# Antibody Fv variants against a Sphingomonas DUF3168 domain-containing protein

Target sequence: MSSPIAAAELGIFDALSAGVTLAPVFQDVPDGTTAPIVILAELSGDPIGGKGSRSLRLSLTVTTEVWQEQRQPILDLQEEVRVAIDGRKLLVDGYEVTMISAGSEARQVGPAQYFGTSTFDGFVTPA

Starting Fv, numbered sequentially along each chain: VH: QVKLVESGGGVVQPGRSLRLSCEASGFTFSDYNMHWVRQAPGKGLEWVAVILARTGSTYYADSVKGRFTISRDNSKNTVFMQMDSLRAEDTAVYYCHRGNKLGGGLDSYWGQGTLVTVSS VL: DIQMTQSPSTLSASVGDRVTITCRASQSILLGLAWYQQKAGKAPKLLIYKASILESGVPSRFSGSGSETDFTLTISSLQPDDVATYYCQQYLGTSSTFGQGTKVEIK

Structure prediction before any mutation:
């Protein structure tokens, strides 16, 4: 039986990879990686419940980047990320993972470069 | 089974308009990005346009930007392309092409194409 | 715009030969590359996506490799049924570009 955080990582990565069409999804970013990309940047979990509970409250940050002059492509990519995981029940390795969008932000960081951050809050519990 | 059927091709004079349709069946149409790809006689493939499933956003090749408009009607499982200000160089077989659901790849499903001929 | 340069333009080989077709992108496209086979009068058929993943139903003699800018389609043992024109396509992001094609013939 894997740990609850490991199960959450796997479930979220799989859901993002399945739902995102506009960019590859990475957990570990290779040297020299370009855009467009989606990165599962941070996943943390705090224990909840009484002693012996395997349940965690989760905080997730997904980052996105595109190299285009227009803003619309990063907004389209962020919407794909949101739809891939927001409000969905993910069943993985004996756990149920649920993530809810907590917000997103996109900004221009260069003449043809946009960077986005999407955050989610959720839970992993034994199924 | 997945099926894509293009229609609306024909012979038209330069400067005129034509509307292509692609009727889809065998899959959940609203989940998929839809593309048009064209091939001039004896030439290679040229991507023309896409409409995204999630946002409805559209993107075009530079060669058609401002003249062509891709759209979709999910209730009719149909993608359209309105082609205005047609030029001789727009003569091609136009293929409807389904983008991949989940996981980001292009799919293997193409229609048989519809021929557009622009000549005086 | 990302340009895709495909070589050779025409390739003639014998049945059973190993053939390779290369495709180079003008900038990194990561793994966002597909290979298509098109026979005369037919719509293109997807062979490989994400640079190396074989589409269902495609013979195992086809393989793809490469990443970033340099990609290769390999036919390990050319068969008569493989006479076709082959295209690479970059599909990363919201737009797409095809290579100019490689016509494969039997000597």
């Amino acid at each position: 039986m894997s740990s609850p955080i490991a199960a959450a990582e796997l479930g979220i990565f799989d859901a993002l990879s399945a739902g995102v069409t506009l960019a590859p999804v990475f957990q570990d970013v290779p040297d020299g990686t370009t855009a467009p990309i989606v990165i599962l940047a941070e996943l943390s979990g705090d224990p909840i419940g009484g002693k012996g509970s395997r349940s965690l409250r989760l905080s997730l940050t997904v980052t996105t980047e595109v190299w285009q002059e227009q803003r619309q492509p990063i907004l389209d990519l962020q919407e794909e990320v949101r739809v891939a995981i927001d409000g969905r029940k993910l069943l993985v390795d004996g756990y149920e993972v649920t993530m809810i969008s907590a917000g997103s932000e996109a900004r221009q960081v260069g003449p043809a470069q946009y960077f986005g951050t999407s955050t989610f809050d959720g839970f992993v519990t034994p199924a | 089974q997945v099926k894509l059927v293009e229609s609306g091709g024909g012979v038209v004079q330069p400067g005129r308009s034509l509307r292509l349709s692609c009727e889809a069946s065998g899959f959940t149409f609203s989940d998929y990005n839809m593309h048009w790809v064209r091939q001039a006689p004896g030439k290679g493939l040229e991507w023309v346009a896409v409409i995204l499933a999630r946002t409805g956003s559209t993107y075009y090749a530079d060669s058609v930007k401002g003249r062509f408009t891709i759209s979709r009607d999910n209730s009719k499982n149909t993608v359209f392309m309105q082609m205005d200000s047609l030029r001789a160089e727009d003569t091609a077989v136009y293929y409807c092409h389904r983008g991949n659901k989940l996981g980001g790849g292009l799919d293997s499903y193409w229609g048989q194409g519809t021929l557009v001929t622009v000549s005086s | 715009d990302i340009q895709m340069t495909q070589s050779p333009s025409t390739l003639s080989a014998s049945v059973g030969d190993r053939v390779t077709i290369t495709c180079r992108a003008s900038q990194s496209i990561l793994l966002g590359l597909a290979w298509y086979q098109q026979k005369a009068g037919k719509a293109p058929k997807l062979l490989i996506y994400k640079a190396s993943i074989l589409e269902s139903g495609v013979p195992s003699r086809f393989s793809g490799s490469g990443s970033e800018t340099d990609f290769t389609l390999t036919i390990s043992s050319l068969q008569p049924d493989d006479v076709a024109t082959y295209y690479c396509q970059q599909y990363l992001g919201t737009s797409s570009t095809f290579g100019q094609g490689t016509k494969v013939e039997i000597k």

All structures and binding outcomes here are computed predictions, not measurements.

## Heavy Leu102Ile/Asp107Glu

Q: How does heavy Leu102Ile/Asp107Glu, in CDR-H3, compare with the starting design, the first reference?

A: Predicted affinity is much lower. Heavy Leu102 only grazes target Ala18 and Gly19, and heavy Asp107 has no lasting contact. The variant cannot be placed reliably, which these sparse contacts do not explain.

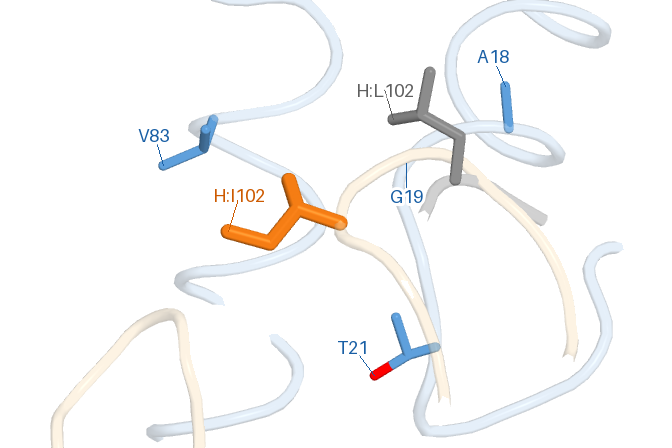
Heavy Leu102Ile is overlaid on the reference pose near target Ala18, Gly19, Thr21 and Val83, with the old side chain gray, the new orange and the target blue. The close-ups each come from a single predicted structure, whose polar contacts are dashed; the text counts only contacts that most of the models share.

## Heavy Tyr59Arg/Gly103Ile and light Gly93Leu

Q: What do heavy Tyr59Arg/Gly103Ile and light Gly93Leu do together?

A: Computed binding goes down sharply, leaving no trustworthy pose. In the reference, heavy Tyr59 of CDR-H2 rests against target Pro73 and Asp76 and hydrogen-bonds to the latter. Heavy Gly103 and light Gly93 form backbone hydrogen bonds with target Ala18 and Leu22, respectively, close approaches that bulky side chains might obstruct.

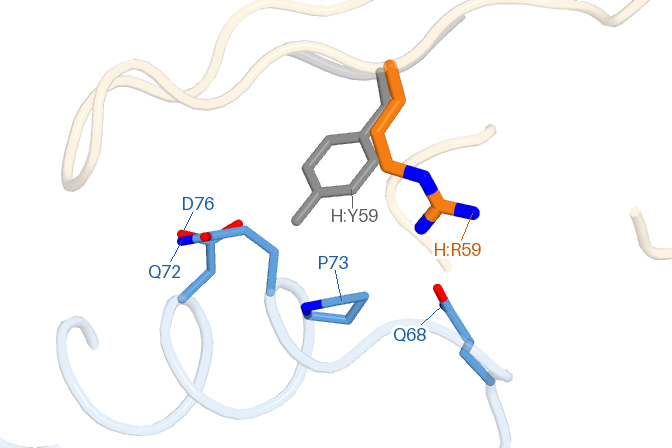
Heavy Tyr59Arg is overlaid on the reference pose beside target Gln72, Pro73 and Asp76.

## Heavy Gly103Ala and light Ser28Gly/Leu92Ile

Q: How does heavy Gly103Ala with light Ser28Gly/Leu92Ile fare?

A: It comes out far behind in the prediction, with its placement uncertain. Besides altering heavy Gly103, it removes the light Ser28 side chain that meets target Thr34 and reshapes light Leu92, which lies against target Pro24 and Pro36. Any of these could be responsible.

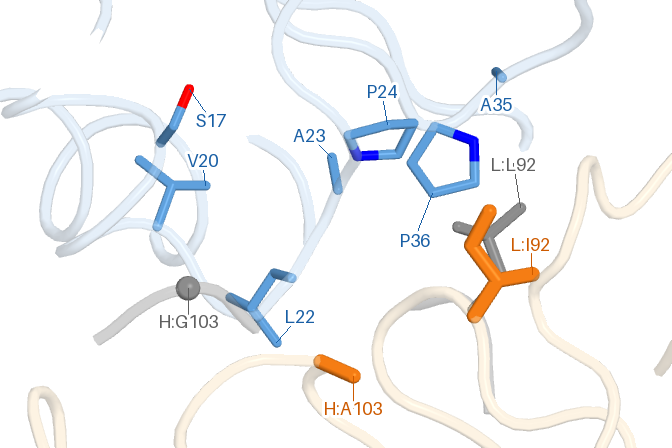
Light Leu92Ile and heavy Gly103Ala appear with target Ser17, Val20, Pro24 and Pro36.

## Heavy Arg54Val

Q: What is the effect of heavy Arg54Val, in CDR-H2?

A: It is predicted to strengthen binding greatly and becomes the reference. Arginine lies against target Glu80 and Val83; valine keeps those contacts and adds Glu79. Although this helix is acidic, arginine makes no salt bridge. A compact, branched side chain probably fits better against target Val83 and the glutamates' nonpolar stems.

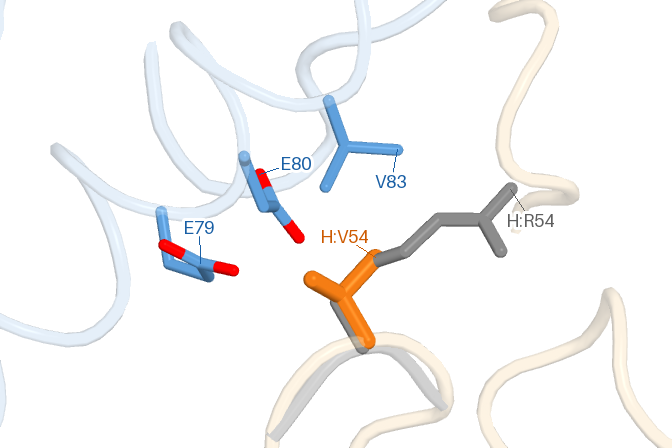
Heavy Arg54Val faces target Glu79, Glu80 and Val83.

## Heavy Leu52Thr

Q: What follows from heavy Leu52Thr, in the same loop?

A: Predicted affinity is far lower. Leucine spans target Leu22, in a loop, and Asp76, in a helix, whereas threonine only brushes Leu22. The shorter, more polar side chain seems unable to fill that space.

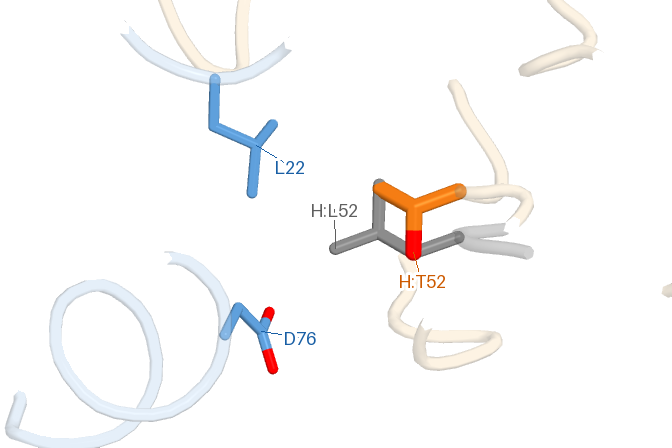
Heavy Leu52Thr is shown with target Leu22 and Asp76.

## Heavy Leu102Asp/Gly103Asn

Q: Where does heavy Leu102Asp/Gly103Asn stand against the reference?

A: It comes out behind in the prediction. Heavy position 102 trades faint contact with target Val20 for faint contact with Ser17 and Ala18. Heavy Asn103 loses glycine's backbone bond to target Ala18, and light Gly93 loses its bond to target Leu22, suggesting a poorer fit along this stretch.

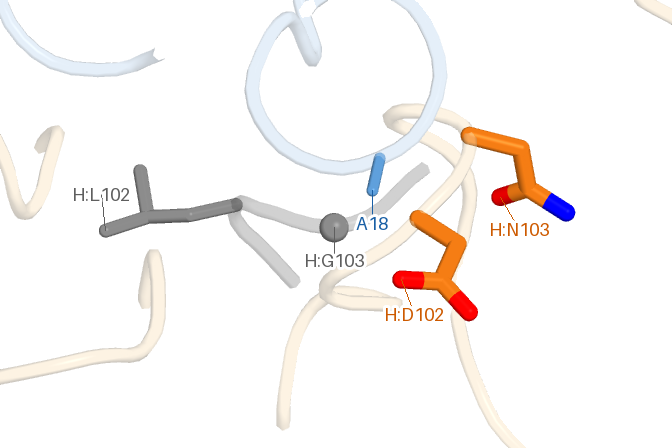
Heavy Leu102Asp/Gly103Asn appears near target Ala18, with the reference overlaid on the new pose.

## Heavy Leu52Tyr/Tyr59Leu

Q: What happens when heavy Leu52Tyr/Tyr59Leu swaps these CDR-H2 side chains?

A: The swap is expected to reduce affinity greatly, and no dependable pose emerges. Tyrosine may crowd the space heavy Leu52 fills between target Leu22 and Asp76, while leucine at heavy 59 lacks the hydroxyl for bonding to target Asp76.

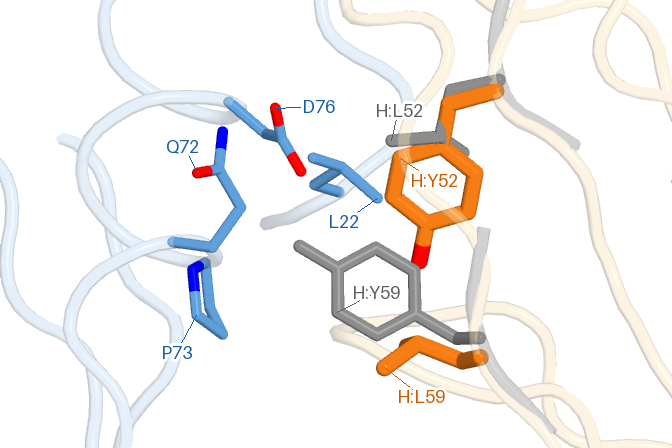
Heavy Leu52Tyr/Tyr59Leu is overlaid on the reference pose beside target Leu22, Pro73 and Asp76.

## Heavy Val54Ala/Leu102Arg/Gly103Arg

Q: How does heavy Val54Ala/Leu102Arg/Gly103Arg compare?

A: Computed binding goes down steeply. Heavy Ala54 keeps target Glu80 but no longer reaches Glu79 or Val83, so it is probably too small. Neither arginine settles against the target, and heavy Gly103's backbone bond to target Ala18 disappears. The separate costs are unknown.

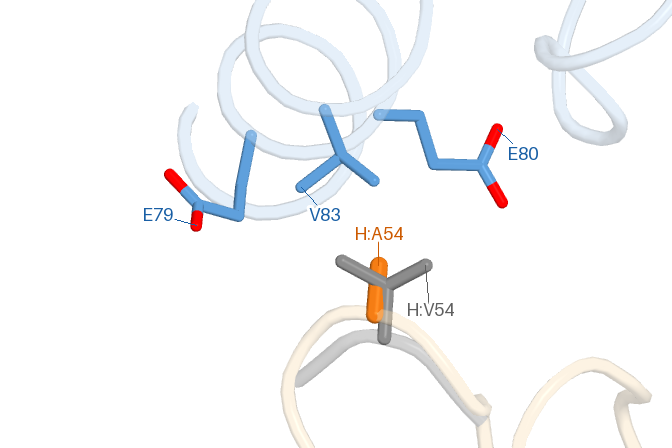
Heavy Val54Ala faces target Glu79, Glu80 and Val83.

## Heavy Gly99Leu/Lys101Gln and light Gly32Met

Q: What comes of heavy Gly99Leu/Lys101Gln in CDR-H3 with light Gly32Met in CDR-L1?

A: Predicted affinity is higher, and this variant becomes the reference. Heavy Lys101 only skims target Ala18 and Thr21, while glutamine hydrogen-bonds to the target Ala23 backbone; its amide may suit the exposed loop. Heavy position 99 stays out of contact, and light Met32 now grazes target Pro24.

Elsewhere, light Gln27 gains hydrogen bonds to target Thr34 and the Ala35 backbone and leans on Trp67, while light Gly93 loses its bond to target Leu22. No single change can take the credit.

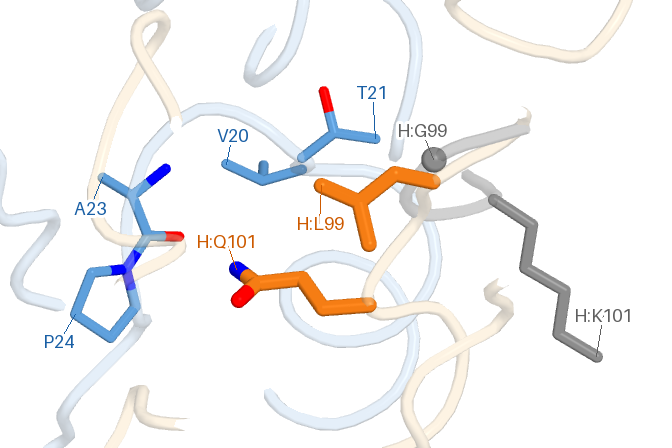
Heavy Gly99Leu/Lys101Gln appears near target Thr21, Ala23 and Pro24, with the earlier reference overlaid on the new pose.

## Heavy Val54Arg/Asn100Asp and light Leu92Gly

Q: How does heavy Val54Arg/Asn100Asp with light Leu92Gly perform?

A: It is predicted to weaken binding severely, and its pose is unresolved. It undoes the favorable heavy Val54 and removes the light Leu92 side chain that covers target Pro24, Ala35 and Pro36. Those losses seem likelier causes than changing heavy Asn100, which hardly meets target Thr21.

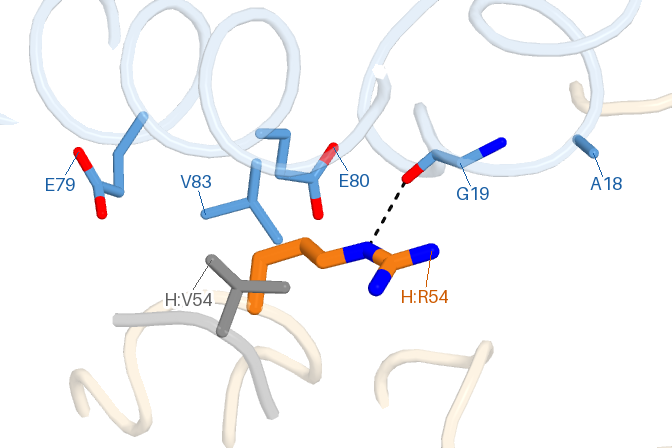
Heavy Val54Arg is shown with target Glu79, Glu80 and Val83.

## Heavy Leu52Ile/Thr55His/Tyr59Val

Q: What does heavy Leu52Ile/Thr55His/Tyr59Val, all in CDR-H2, do?

A: The variant comes out far behind in the prediction. In the reference, all these positions meet target Asp76, with heavy Thr55 and Tyr59 hydrogen-bonding to it. The Fv now sits differently and none of the replacements holds a contact, suggesting that this cluster anchors the pose.

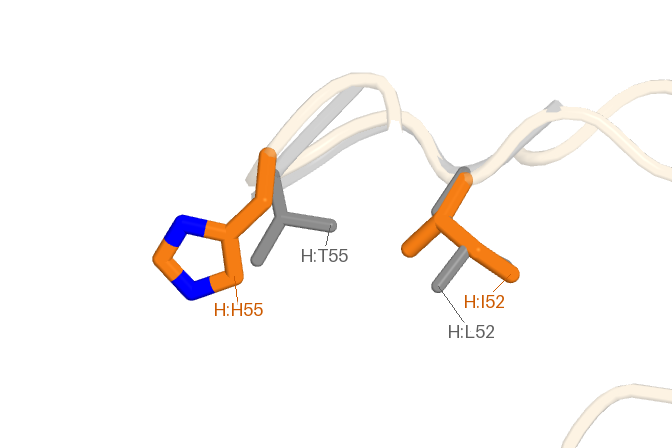
Heavy Leu52Ile/Thr55His is shown with the reference overlaid on the new pose and no target residue close enough to draw.

## Heavy Tyr59Ile/Asn100Tyr and light Gln27Ile

Q: What results from heavy Tyr59Ile/Asn100Tyr with light Gln27Ile?

A: Predicted affinity is much lower, with no convincing placement. Isoleucine's side chain cannot reproduce the hydrogen bonds from heavy Tyr59 to target Asp76, or from light Gln27 to target Thr34 and Ala35. Either loss could matter, as could the added bulk at heavy 100, near target Thr21.

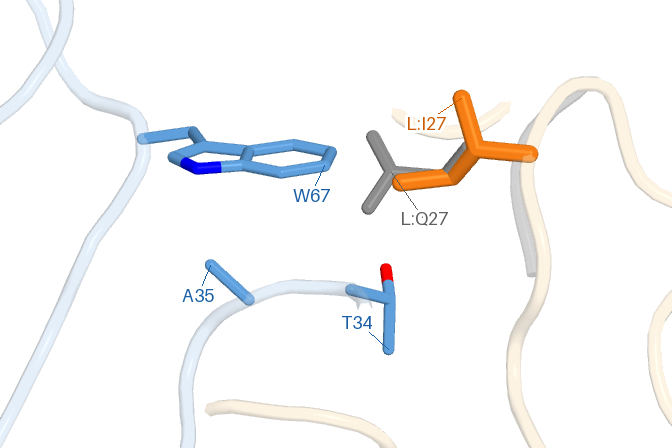
Light Gln27Ile is overlaid on the reference pose beside target Thr34, Ala35 and Trp67.

## Heavy Asn100Asp/Leu102Arg

Q: How does heavy Asn100Asp/Leu102Arg, in CDR-H3, fare?

A: Computed binding goes up, making this the reference. Heavy Asp100, like asparagine, only grazes target Thr21. Where heavy Leu102 skims target Ala18 and Thr21, arginine lies along Ala18, Gly19, Val20 and Thr21, perhaps helped by its length. Heavy Gln101 shifts its backbone partners from target Ala23 to Val20 and Thr21.

Both changes appeared earlier in losing variants, so a combination's outcome need not apply to each member.

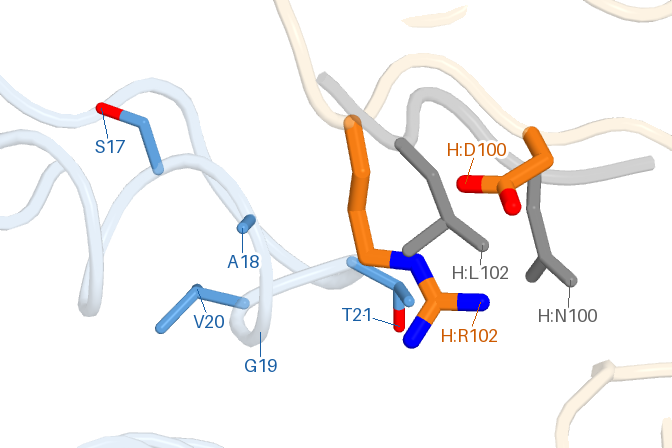
Heavy Asn100Asp/Leu102Arg appears with target Ala18, Gly19, Val20 and Thr21.

## Heavy Val54Pro and light Leu30Ser

Q: What is the effect of heavy Val54Pro with light Leu30Ser?

A: The pair is expected to reduce affinity substantially. Proline keeps only slight contact with target Glu79 and Glu80 and misses Val83. Serine gives up light Leu30's hold on target Phe26 and Thr34.

Heavy Gln101 and Arg102 also lose target Val20, and light Gln27 loses its bond to target Thr34. Gains elsewhere, including a hydrogen bond from heavy Ser57 to target Gln72, apparently do not compensate.

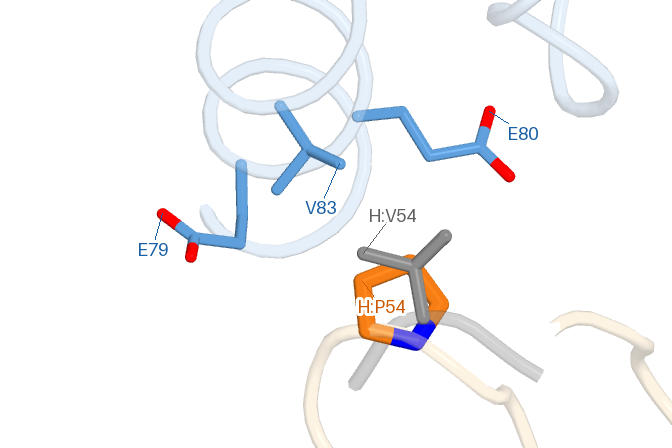
Heavy Val54Pro is shown with target Glu79, Glu80 and Val83.

## Heavy Val54Pro

Q: What does heavy Val54Pro do alone?

A: Computed binding again goes down sharply, this time without a credible pose. Proline therefore suffices for a large predicted loss. Its ring may distort CDR-H2 and spoil the fit that valine has against target Glu79, Glu80 and Val83.

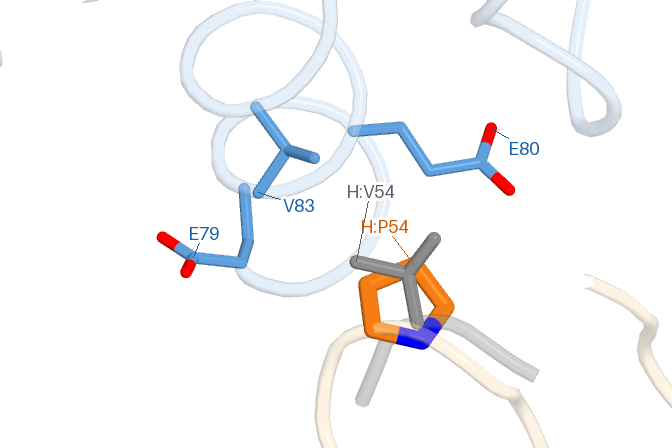
Heavy Val54Pro appears beside target Glu79, Glu80 and Val83.

## The resulting design

The best design carries heavy Arg54Val/Gly99Leu/Asn100Asp/Lys101Gln/Leu102Arg and light Gly32Met. It comes out far ahead of the start in the prediction, with a confidently modelled interface.

Final sequence: VH: QVKLVESGGGVVQPGRSLRLSCEASGFTFSDYNMHWVRQAPGKGLEWVAVILAVTGSTYYADSVKGRFTISRDNSKNTVFMQMDSLRAEDTAVYYCHRLDQRGGGLDSYWGQGTLVTVSS VL: DIQMTQSPSTLSASVGDRVTITCRASQSILLMLAWYQQKAGKAPKLLIYKASILESGVPSRFSGSGSETDFTLTISSLQPDDVATYYCQQYLGTSSTFGQGTKVEIK

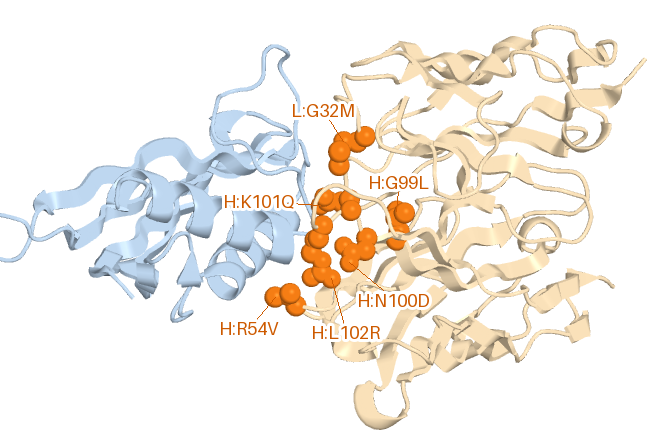
The final complex shows the target in pale blue, the binder in pale orange and the changed side chains as orange spheres.

## What this target wants

Against the target's helix, the predictions favor compact, branched valine at heavy 54 and leucine at heavy 52, the positions tested by single changes. They also favor keeping heavy Thr55, Ser57 and Tyr59, whose hydroxyls can bond to target Asp76.

Along target Ser17 to Thr21, they favor heavy Gln101 for backbone hydrogen bonds and the long heavy Arg102 for packing, alongside Asp100. Heavy Gly103, finally bonded to the target Ser17 backbone, seems worth keeping: every variant replacing it falls behind, though none changes it alone. Heavy Asn33 adds a hydrogen bond to target Thr21.

On the light chain, the predictions favor polar Gln27 and Ser28 beside target Thr34, with nonpolar Leu30 against target Phe26 and Leu92 against target Pro24 and Pro36. This evidence comes from combined changes.

The predictions argue against arginine or proline at heavy 54, threonine at heavy 52 and, less certainly, shrinking heavy Val54 or the light-chain leucines, or removing hydrogen-bond donors around target Asp76.